Substitutions in a minibinder against a bacterial DUF309 domain-containing protein

The target was a bacterial DUF309 domain-containing protein, modelled with this sequence: MQLAVPRYSQKSFPKYRYVPSVHPHPIIDPKGHSYKKEEAKPEYLPHEKWKQNDLYLYGVDLFNNGYWWEAHEAWESIWLTTQKNDMEGQYLQGLIQFSAALLKLFSGNRKGFESLLREATKRLQFCLKEMAPHKMRHLMGLDLEDWLKKIDTFCSCLEPGEGEATDALHFTSFPALILES

The starting design was a minibinder of 70 residues: MVKEFIELLARIFGENPKVVKYYMNKWLDADVDEIPVTLKEFWDVFQFVKTHYGADEEDIKEVKEFLKSQ

Predicted complex (target, then binder):
């Protein structure tokens, strides 16, 4: 069961949370919730200005409410503006990949989940390493060490074979992104 | 080469070629049908697209072999 989570953005959610094979593809399908809609092209904002990054905050709201494909797309638009190999690029890519991992897991694709999870956690651990010399507790508002512990707990609670083909997989919770105030 | 690459990735990731092309255009910030694409750019596109779907070592090897054959 997902606990009530705060909202960080005023933007309304799309008509549906995209799940492959269940819903029309948001962009390509004429019935998709973003078909022929204007693509976001944000300007770069440094990670210290995360409270002003509306698209980042919307991505957090989307992620926390199960719109994992949509969160991935929102953060990807920001990520494309960054220096990909530094801390903020790795952080955003880590969030993007974890959101994609959850989508694969919920869709019954365990192979995709494990591959994306491995890469996501590697990038987020790189961020912790970069934060340590500066005694940073939060990155873009997120207590990253705490969140990685929540991911680890979530993964340890998964049954062997969950997310494999033919199994109906129902999740009652996943690690929410709670940003500092 | 672009068409064959898109079809390869679509097969690897189990995705519609139109979706793969959408991501390729997004990474390159250009219509892939209207620009020359280098081998390095093909590789970078693969790295970008796999962030959406994941890839194992066999997938990576297959893409490397495709690009070396060009």
């Amino acid at each position: 069961m997902q606990l009530a989570v705060p909202r960080y953005s005023q933007k309304s959610f799309p008509k549906y949370r995209y799940v492959p094979s269940v819903h029309p593809h948001p962009i390509i399908d004429p019935k998709g919730h973003s078909y022929k809609k204007e693509e976001a092209k944000p300007e770069y904002l440094p990670h210290e200005k995360w409270k002003q990054n509306d698209l980042y905050l919307y991505g957090v709201d989307l992620f926390n409410n199960g719109y994992w494909w949509e969160a991935h797309e929102a953060w990807e638009s920001i990520w494309l503006t960054t220096q990909k190999n530094d801390m903020e690029g790795q952080y955003l890519q880590g969030l993007i990949q974890f959101s994609a991992a959850l989508l694969k897991l919920f869709s019954g694709n365990r192979k995709g989940f494990e591959s994306l999870l491995r890469e996501a956690t590697k990038r987020l651990q790189f961020c912790l390493k970069e934060m340590a010399p500066h005694k940073m507790r939060h990155l873009m508002g997120l207590d990253l060490e705490d969140w990685l512990k929540k991911i680890d707990t979530f993964c340890s609670c998964l049954e062997p074979g969950e997310g494999e083909a033919t199994d109906a997989l129902h999740f009652t919770s996943f690690p929410a992104l709670i940003l500092e105030s | 080469m672009v068409k064959e690459f898109i079809e390869l990735l679509a097969r690897i990731f189990g995705e519609n070629p139109k979706v793969v092309k959408y991501y390729m255009n997004k990474w390159l910030d250009a219509d892939v049908d209207e620009i020359p694409v280098t081998l390095k750019e093909f590789w970078d596109v693969f790295q970008f697209v796999k962030t959406h779907y994941g890839a194992d070592e066999e997938d990576i090897k297959e893409v490397k072999e495709f690009l070396k054959s060009q």

The site centred on a helical stretch of the target carrying His72, acidic Glu73 and Glu76, and hydrophobic Trp79 and Leu80. Target loops added His25, Ile27 and Ile28, while other helices supplied Gln93, Gln97, Lys104, Lys111 and Glu119. The binder met this surface mainly through its second and third helices and adjoining loops. All structures were computer models, and effects on binding were predicted from them, not measured. Each mutant was built on the best design so far, called the baseline, and compared with it.

The first mutant, L28F, changed a leucine in the binder's second helix that had no stable contact with the target. Predicted binding improved. Phe28 made no lasting contact either, although binder His52 now rested against target Glu76. The larger side chain may have adjusted the binder's own packing, but no direct contact explained the gain. L28F was kept.

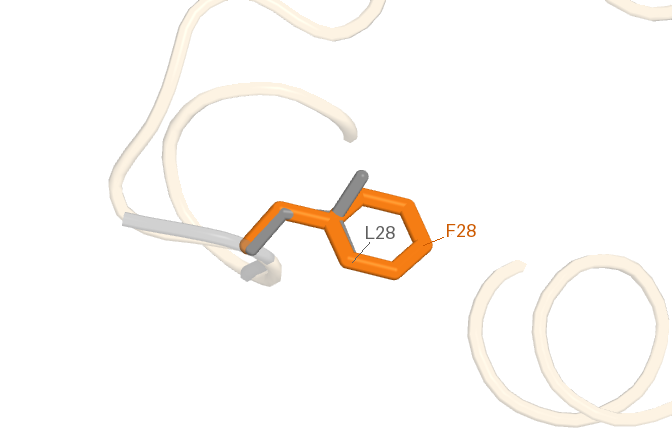
The L28F substitution, with the old side chain in gray and the new in orange; target residues, blue in close-ups, are too distant to appear here. Throughout, dashed lines are the polar contacts of just the one model drawn; the text counts only contacts that most of the models share.

V19A and K50F came together. Binder Val19, in the second helix, had nestled against target His25 and Ile28, and Lys50, in the third, had formed a salt bridge with target Glu119. Computed binding went down sharply. Ala19 reached only His25, Phe50 found no steady partner, and the binder shifted, its Tyr22 and Tyr23 losing hydrogen bonds to target Glu73. Trimming a hydrophobic contact while removing a charge pair probably loosened separate parts of the interface.

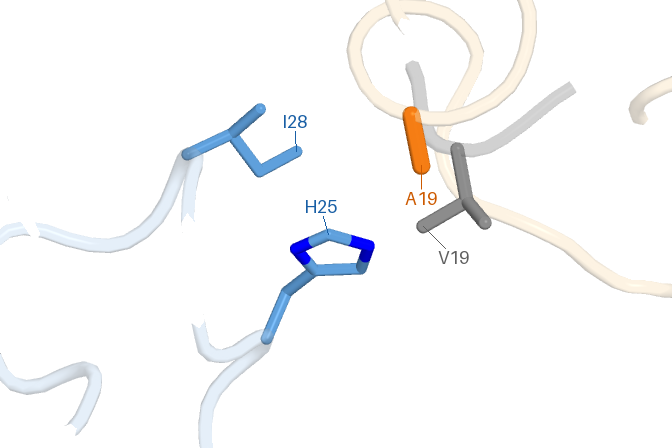
V19A beside target His25 and Ile28.

The next mutant combined W27R and T51N. Binder Trp27, in the second helix, had leaned on target Trp79, and Thr51, in the third, on target Gln97. The pair ranked higher and entered the baseline. Arg27 only grazed target Leu80, but Asn51 hydrogen-bonded to target Gln93 and Gln97 and made a backbone hydrogen bond with target His72. An amide can both donate and accept hydrogen bonds, which plausibly suited those glutamines, although this mutant did not separate the two substitutions.

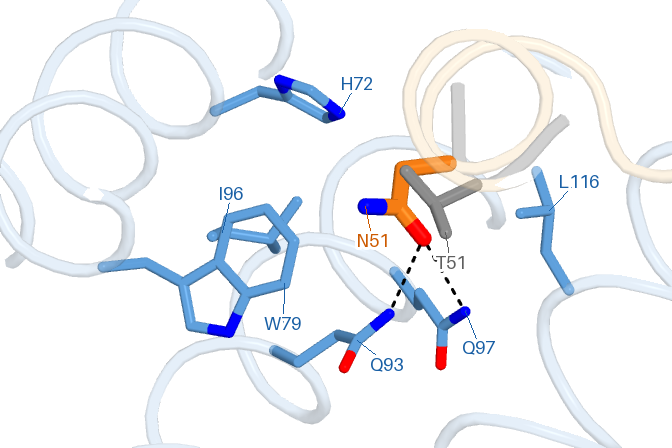
T51N among target His72, Trp79, Gln93, Ile96, Gln97 and Leu116.

Y22Q and F48E replaced two aromatic binder residues. Tyr22, in the second helix, had lain against target Ile27, Ile28 and Glu39 and hydrogen-bonded to Glu39 and Glu73. Phe48, in the third, had covered target Glu76, Trp79 and Leu80. Predicted binding was greatly reduced. The binder could not be placed reliably, so no new contacts could be read. Likely causes were the loss of broad packing surfaces and a new negative charge near target Glu76.

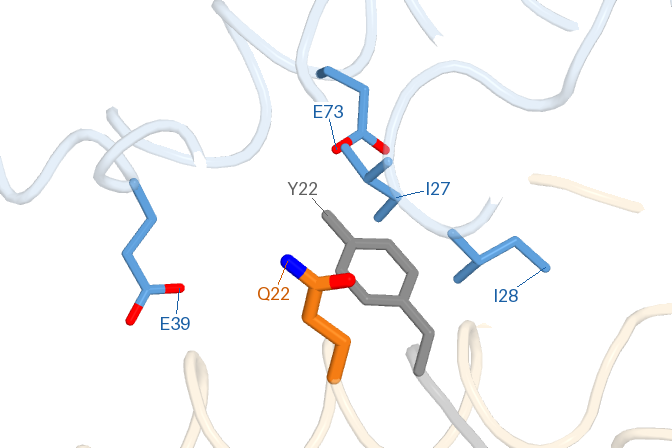
Y22Q with target Ile27, Ile28, Glu39 and Glu73.

V19D and D59N altered the binder valine that touched target His25 and Ile28 and a fourth-helix aspartate that paired with target Lys111. This mutant ranked far lower. Asp19 scarcely reached His25, and Asn59 lost the salt bridge. A new one between binder Glu15 and target Lys104 did not compensate. Like alanine before it, aspartate seemed a poor replacement for valine's branched hydrocarbon beside Ile28, though the lost charge pair may also have mattered.

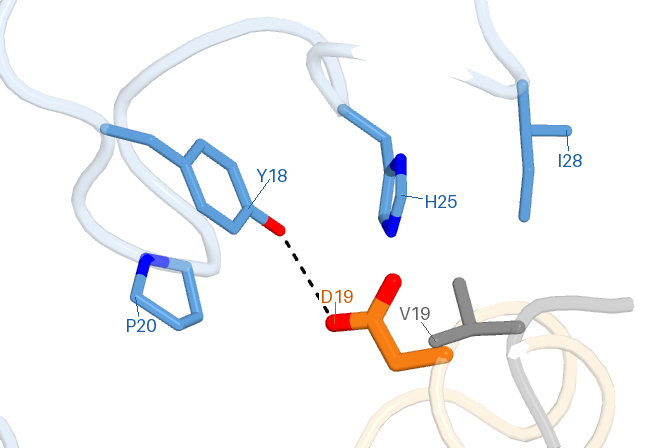
V19D near target Tyr18, Pro20, His25 and Ile28.

F42Y added a hydroxyl to a phenylalanine in the binder's third helix that had no persistent target contact. Predicted binding was essentially unchanged, and the baseline retained Phe42. Tyr42 also stayed out of the interface, presumably leaving the hydroxyl little to contribute.

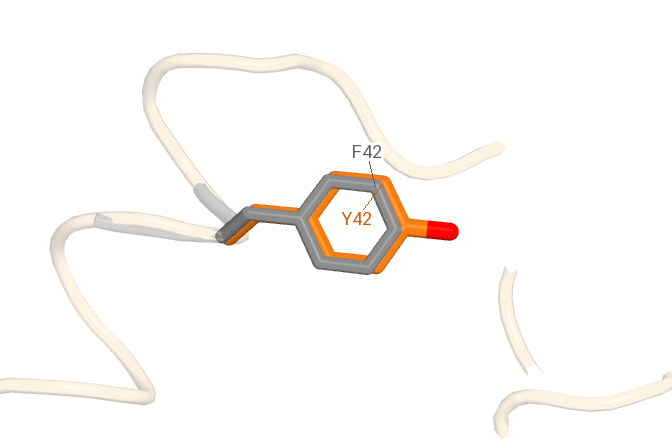
F42Y, with no target residue near enough to draw.

L39D and V45A changed two more residues of the binder's third helix, neither in steady contact with the target. Computed binding went up, and both were carried forward. Asp39 and Ala45 did not engage the target either, so the contacts left this gain unexplained.

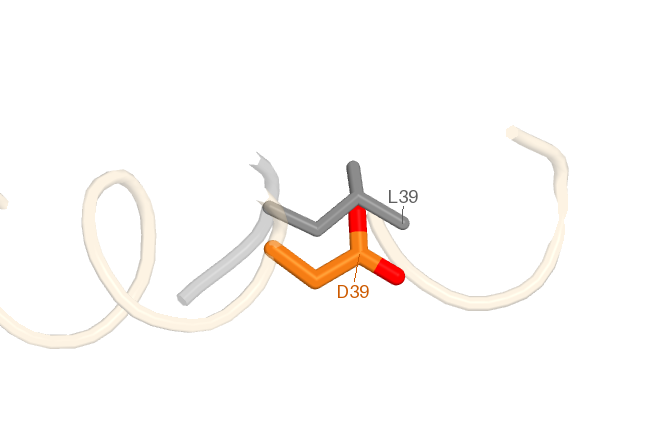
L39D, with no target residue within drawing range.

F48M was paired with A55E. Binder Phe48 had rested on target Glu76, Trp79 and Leu80, and Ala55, in a loop, had made a backbone hydrogen bond with target Ser115. The combination was expected to hurt binding severely. Met48 lost touch with Trp79, while Glu55 kept the backbone bond but brought its negative charge close to target Glu119. Binder Asp59 also lost its salt bridge to target Lys111. Poorer packing and charge repulsion could both have contributed.

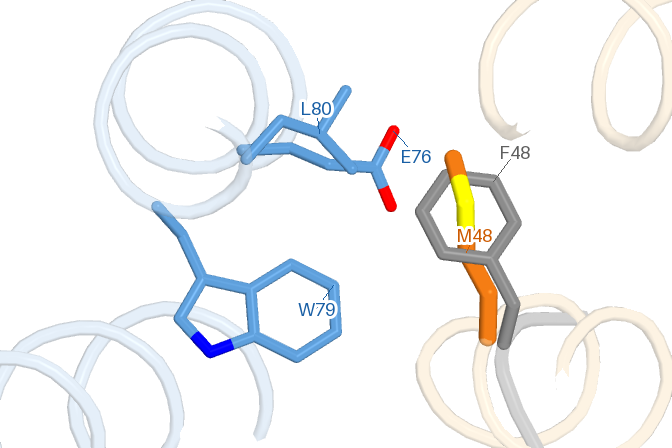
F48M facing target Glu76, Trp79 and Leu80.

R27Q and F48H changed binder Arg27, which only brushed target Leu80, along with the phenylalanine covering target Glu76, Trp79 and Leu80. The mutant ranked much lower. Gln27 touched as lightly as arginine had, and His48 hydrogen-bonded to Glu76 and stayed against Trp79 but no longer packed on Leu80. A polar ring may have suited this partly hydrophobic patch poorly despite the added hydrogen bond, although a cost from R27Q could not be excluded.

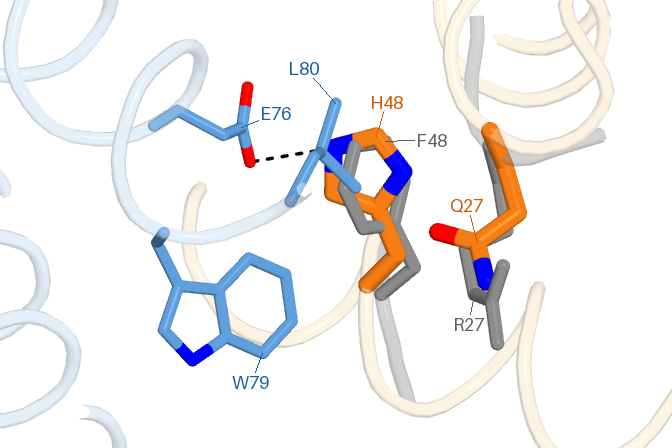
F48H and R27Q alongside target Glu76, Trp79 and Leu80.

N51A removed the binder amide that hydrogen-bonded to target Gln93 and Gln97. Computed binding fell steeply. Ala51 made only glancing contact with those glutamines and with target Ala100 and Leu116. As a lone substitution, it gave good evidence that Asn51 mattered, most likely because a methyl group could neither fill the same space nor offer hydrogen bonds.

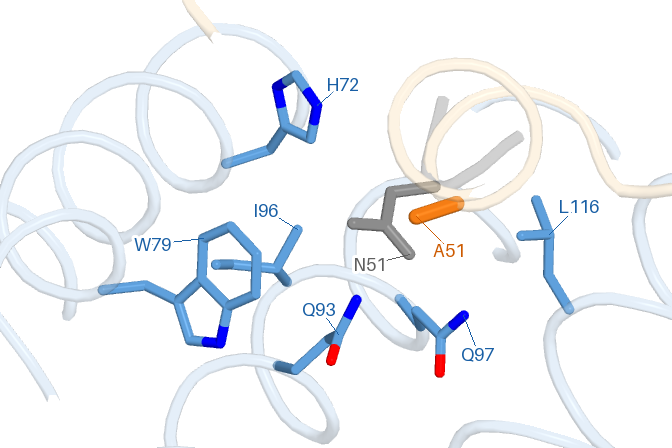
N51A surrounded by target His72, Trp79, Gln93, Ile96, Gln97 and Leu116.

K26I and Y53F followed. Binder Lys26, in the second helix, had formed salt bridges with target Glu73 and Glu76 while lying against Leu80, and the binder's loop residue Tyr53 had rested on target Lys104. Predicted binding was strongly reduced. Phe53 preserved the Lys104 contact, whereas Ile26 hardly reached Glu76 and Leu80. The missing positive charge was the likelier cause, though neither substitution was tested alone.

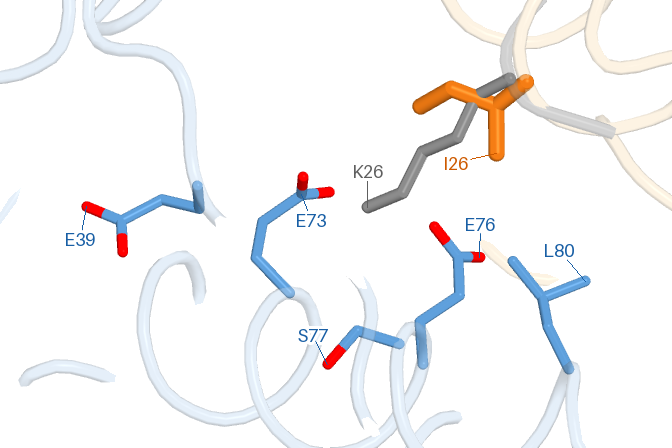
K26I opposite target Glu39, Glu73, Glu76, Ser77 and Leu80.

K26H and F48L changed binder residues that shared target Glu76 and Leu80, with the lysine also reaching target Glu73 and the phenylalanine target Trp79. The result ranked far below the baseline. His26 offered a hydrogen bond to Glu76 in place of the salt bridges, and Leu48 touched Glu76 and Trp79, but neither held on to Leu80. Histidine is shorter than lysine and mostly neutral, which probably made it a weak partner for the acidic patch.

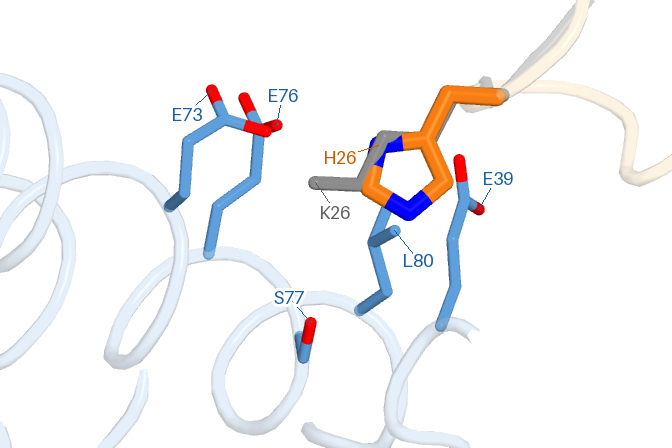
K26H with target Glu39, Glu73, Glu76, Ser77 and Leu80.

K26G, on its own, deleted the binder side chain that spanned target Glu73, Glu76 and Leu80. Computed binding dropped heavily, and no trustworthy bound arrangement emerged. This fitted a need for positive charge here, although glycine also tends to destabilize helices.

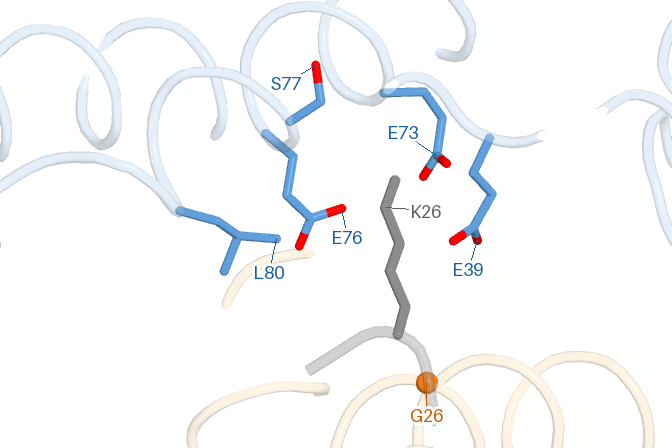
K26G and target Glu39, Glu73, Glu76, Ser77 and Leu80.

F48L was then combined with K50S, altering the binder's ring over target Glu76, Trp79 and Leu80 and its lysine paired with target Glu119. Predicted binding was reduced. Leu48 again missed Leu80, and Ser50 merely skimmed target Leu116, with no salt bridge. Either loss could have been responsible. The penalty was smaller than when F48L accompanied K26H, suggesting that the histidine had done much of that earlier damage.

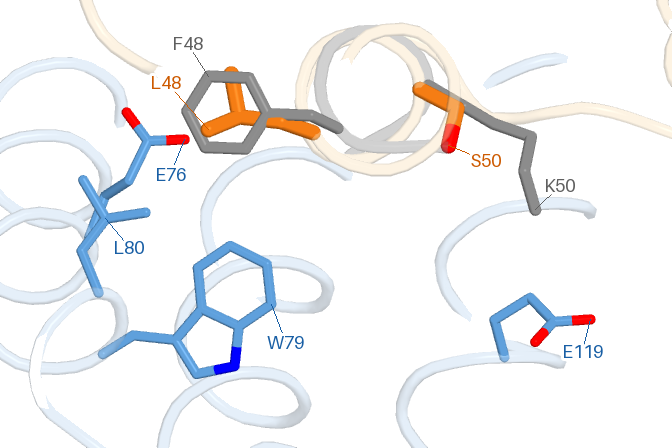
F48L and K50S with target Glu76, Trp79, Leu80 and Glu119.

K50F, this time alone, replaced the binder's charged partner for target Glu119. It was expected to hurt binding. Phe50 settled against target Leu116 and Glu119, but this packing apparently did not repay the lost salt bridge. The decline was milder than for V19A with K50F, hinting that V19A had carried its own cost, although the baselines differed.

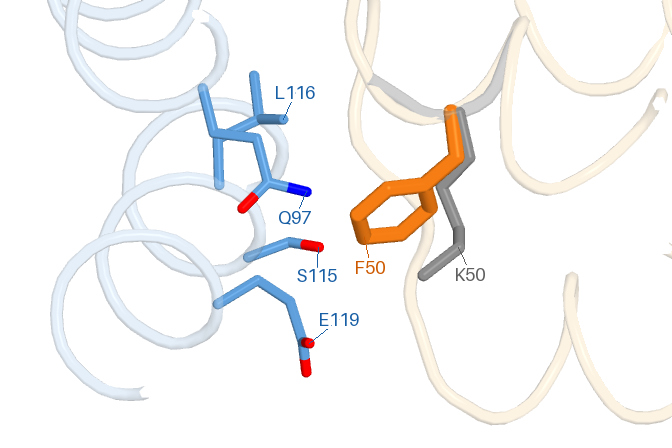
K50F next to target Gln97, Ser115, Leu116 and Glu119.

G54N and D56W lay in the loop after the binder's third helix. Gly54 had lightly touched target Ser115 and Leu116, and Asp56 had packed against target Lys111 and formed a salt bridge with it. The mutant ranked far lower. Asn54 met target Gly112, Trp56 lay against Lys111 without the charge pairing, and binder Tyr53 came away from target Lys104. Besides losing an attraction, the loop may have struggled to accommodate bulkier residues.

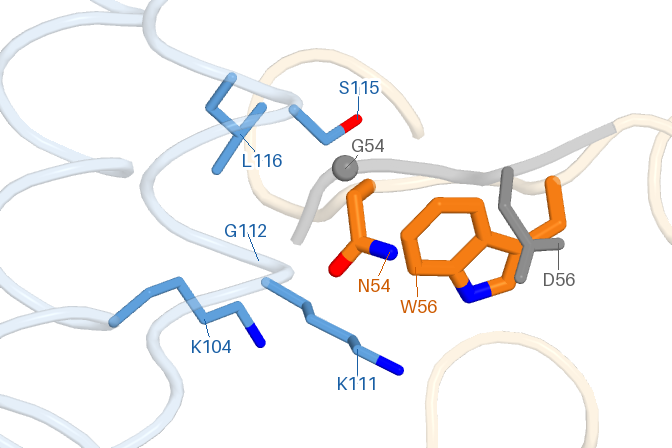
G54N and D56W amid target Lys104, Lys111, Gly112, Ser115 and Leu116.

K26R put arginine in place of the binder lysine that engaged target Glu73, Glu76 and Leu80. Computed binding stayed about level, so the baseline kept Lys26. Arg26 preserved those contacts and added a salt bridge to target Glu39, while binder His52 lost its hydrogen bond to Glu76. Set beside isoleucine, histidine and glycine, this suggested that a long, positive side chain was what counted, and that an extra salt bridge need not bring a net gain.

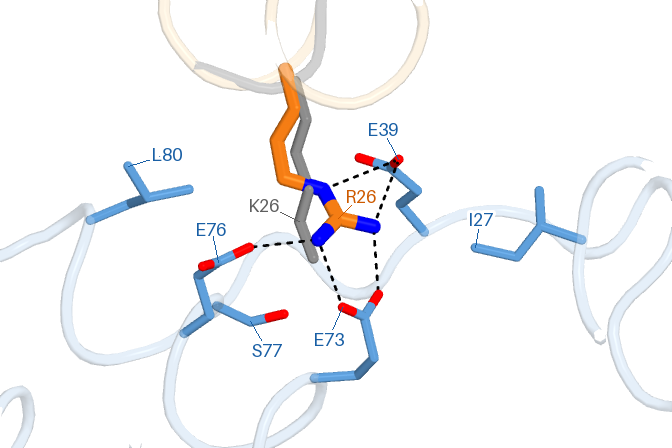
K26R beside target Ile27, Glu39, Glu73, Glu76, Ser77 and Leu80.

D39L restored the original leucine at a binder position where aspartate had no regular target contact. Predicted binding was about the same, and Asp39 remained in the baseline. Leu39 likewise found no target partner. The reversal implied that the earlier gain from L39D with V45A owed more to V45A, perhaps through packing within the binder.

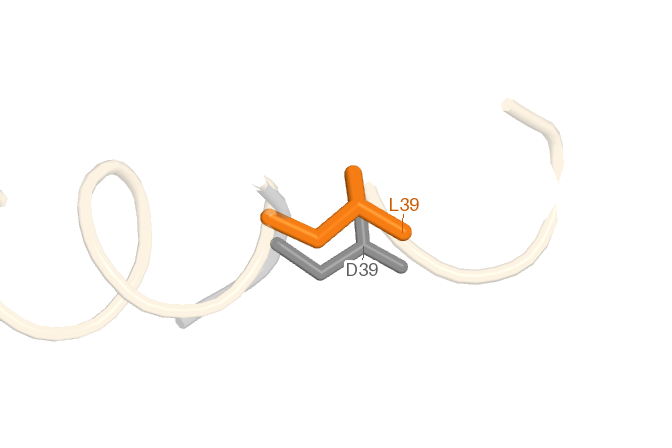
D39L, with no target residue close enough to show.

The best design carried W27R, L28F, L39D, V45A and T51N. It ranked far higher than the starting design, and its interface was modelled with confidence.

Its sequence was: MVKEFIELLARIFGENPKVVKYYMNKRFDADVDEIPVTDKEFWDAFQFVKNHYGADEEDIKEVKEFLKSQ

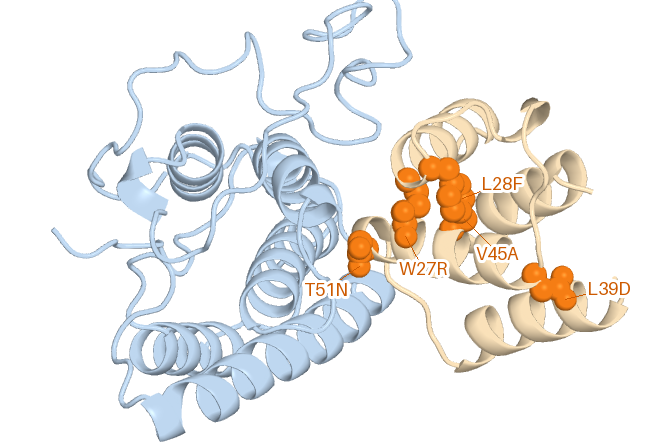
The final complex, with the target in pale blue, the binder in pale orange and side chains that differ from the start as orange spheres.

For this target, the predictions favored a long, positive side chain, lysine or arginine, at binder position 26, facing target Glu73 and Glu76. They also favored asparagine at position 51 to hydrogen-bond with target Gln93 and Gln97, and lysine at position 50 to pair with target Glu119. Single substitutions supported each of these preferences. Paired substitutions pointed, less certainly, to binder Phe48 over target Trp79 and Leu80, hydrophobic Val19 and aromatic Tyr22 against the target loop around Ile28, a compact Gly54 in the binder's loop, and binder Asp56 and Asp59 near target Lys111. Away from the interface, binder Phe28 and probably Ala45 were favored for reasons the contacts did not reveal.

The predictions argued against removing the binder's matched charges, shrinking Asn51 to alanine, replacing Phe48 with smaller or more polar side chains, and placing acidic residues beside the target's glutamates or its hydrophobic loop residues. New contacts were not enough to improve predicted binding when they came at the expense of these interactions.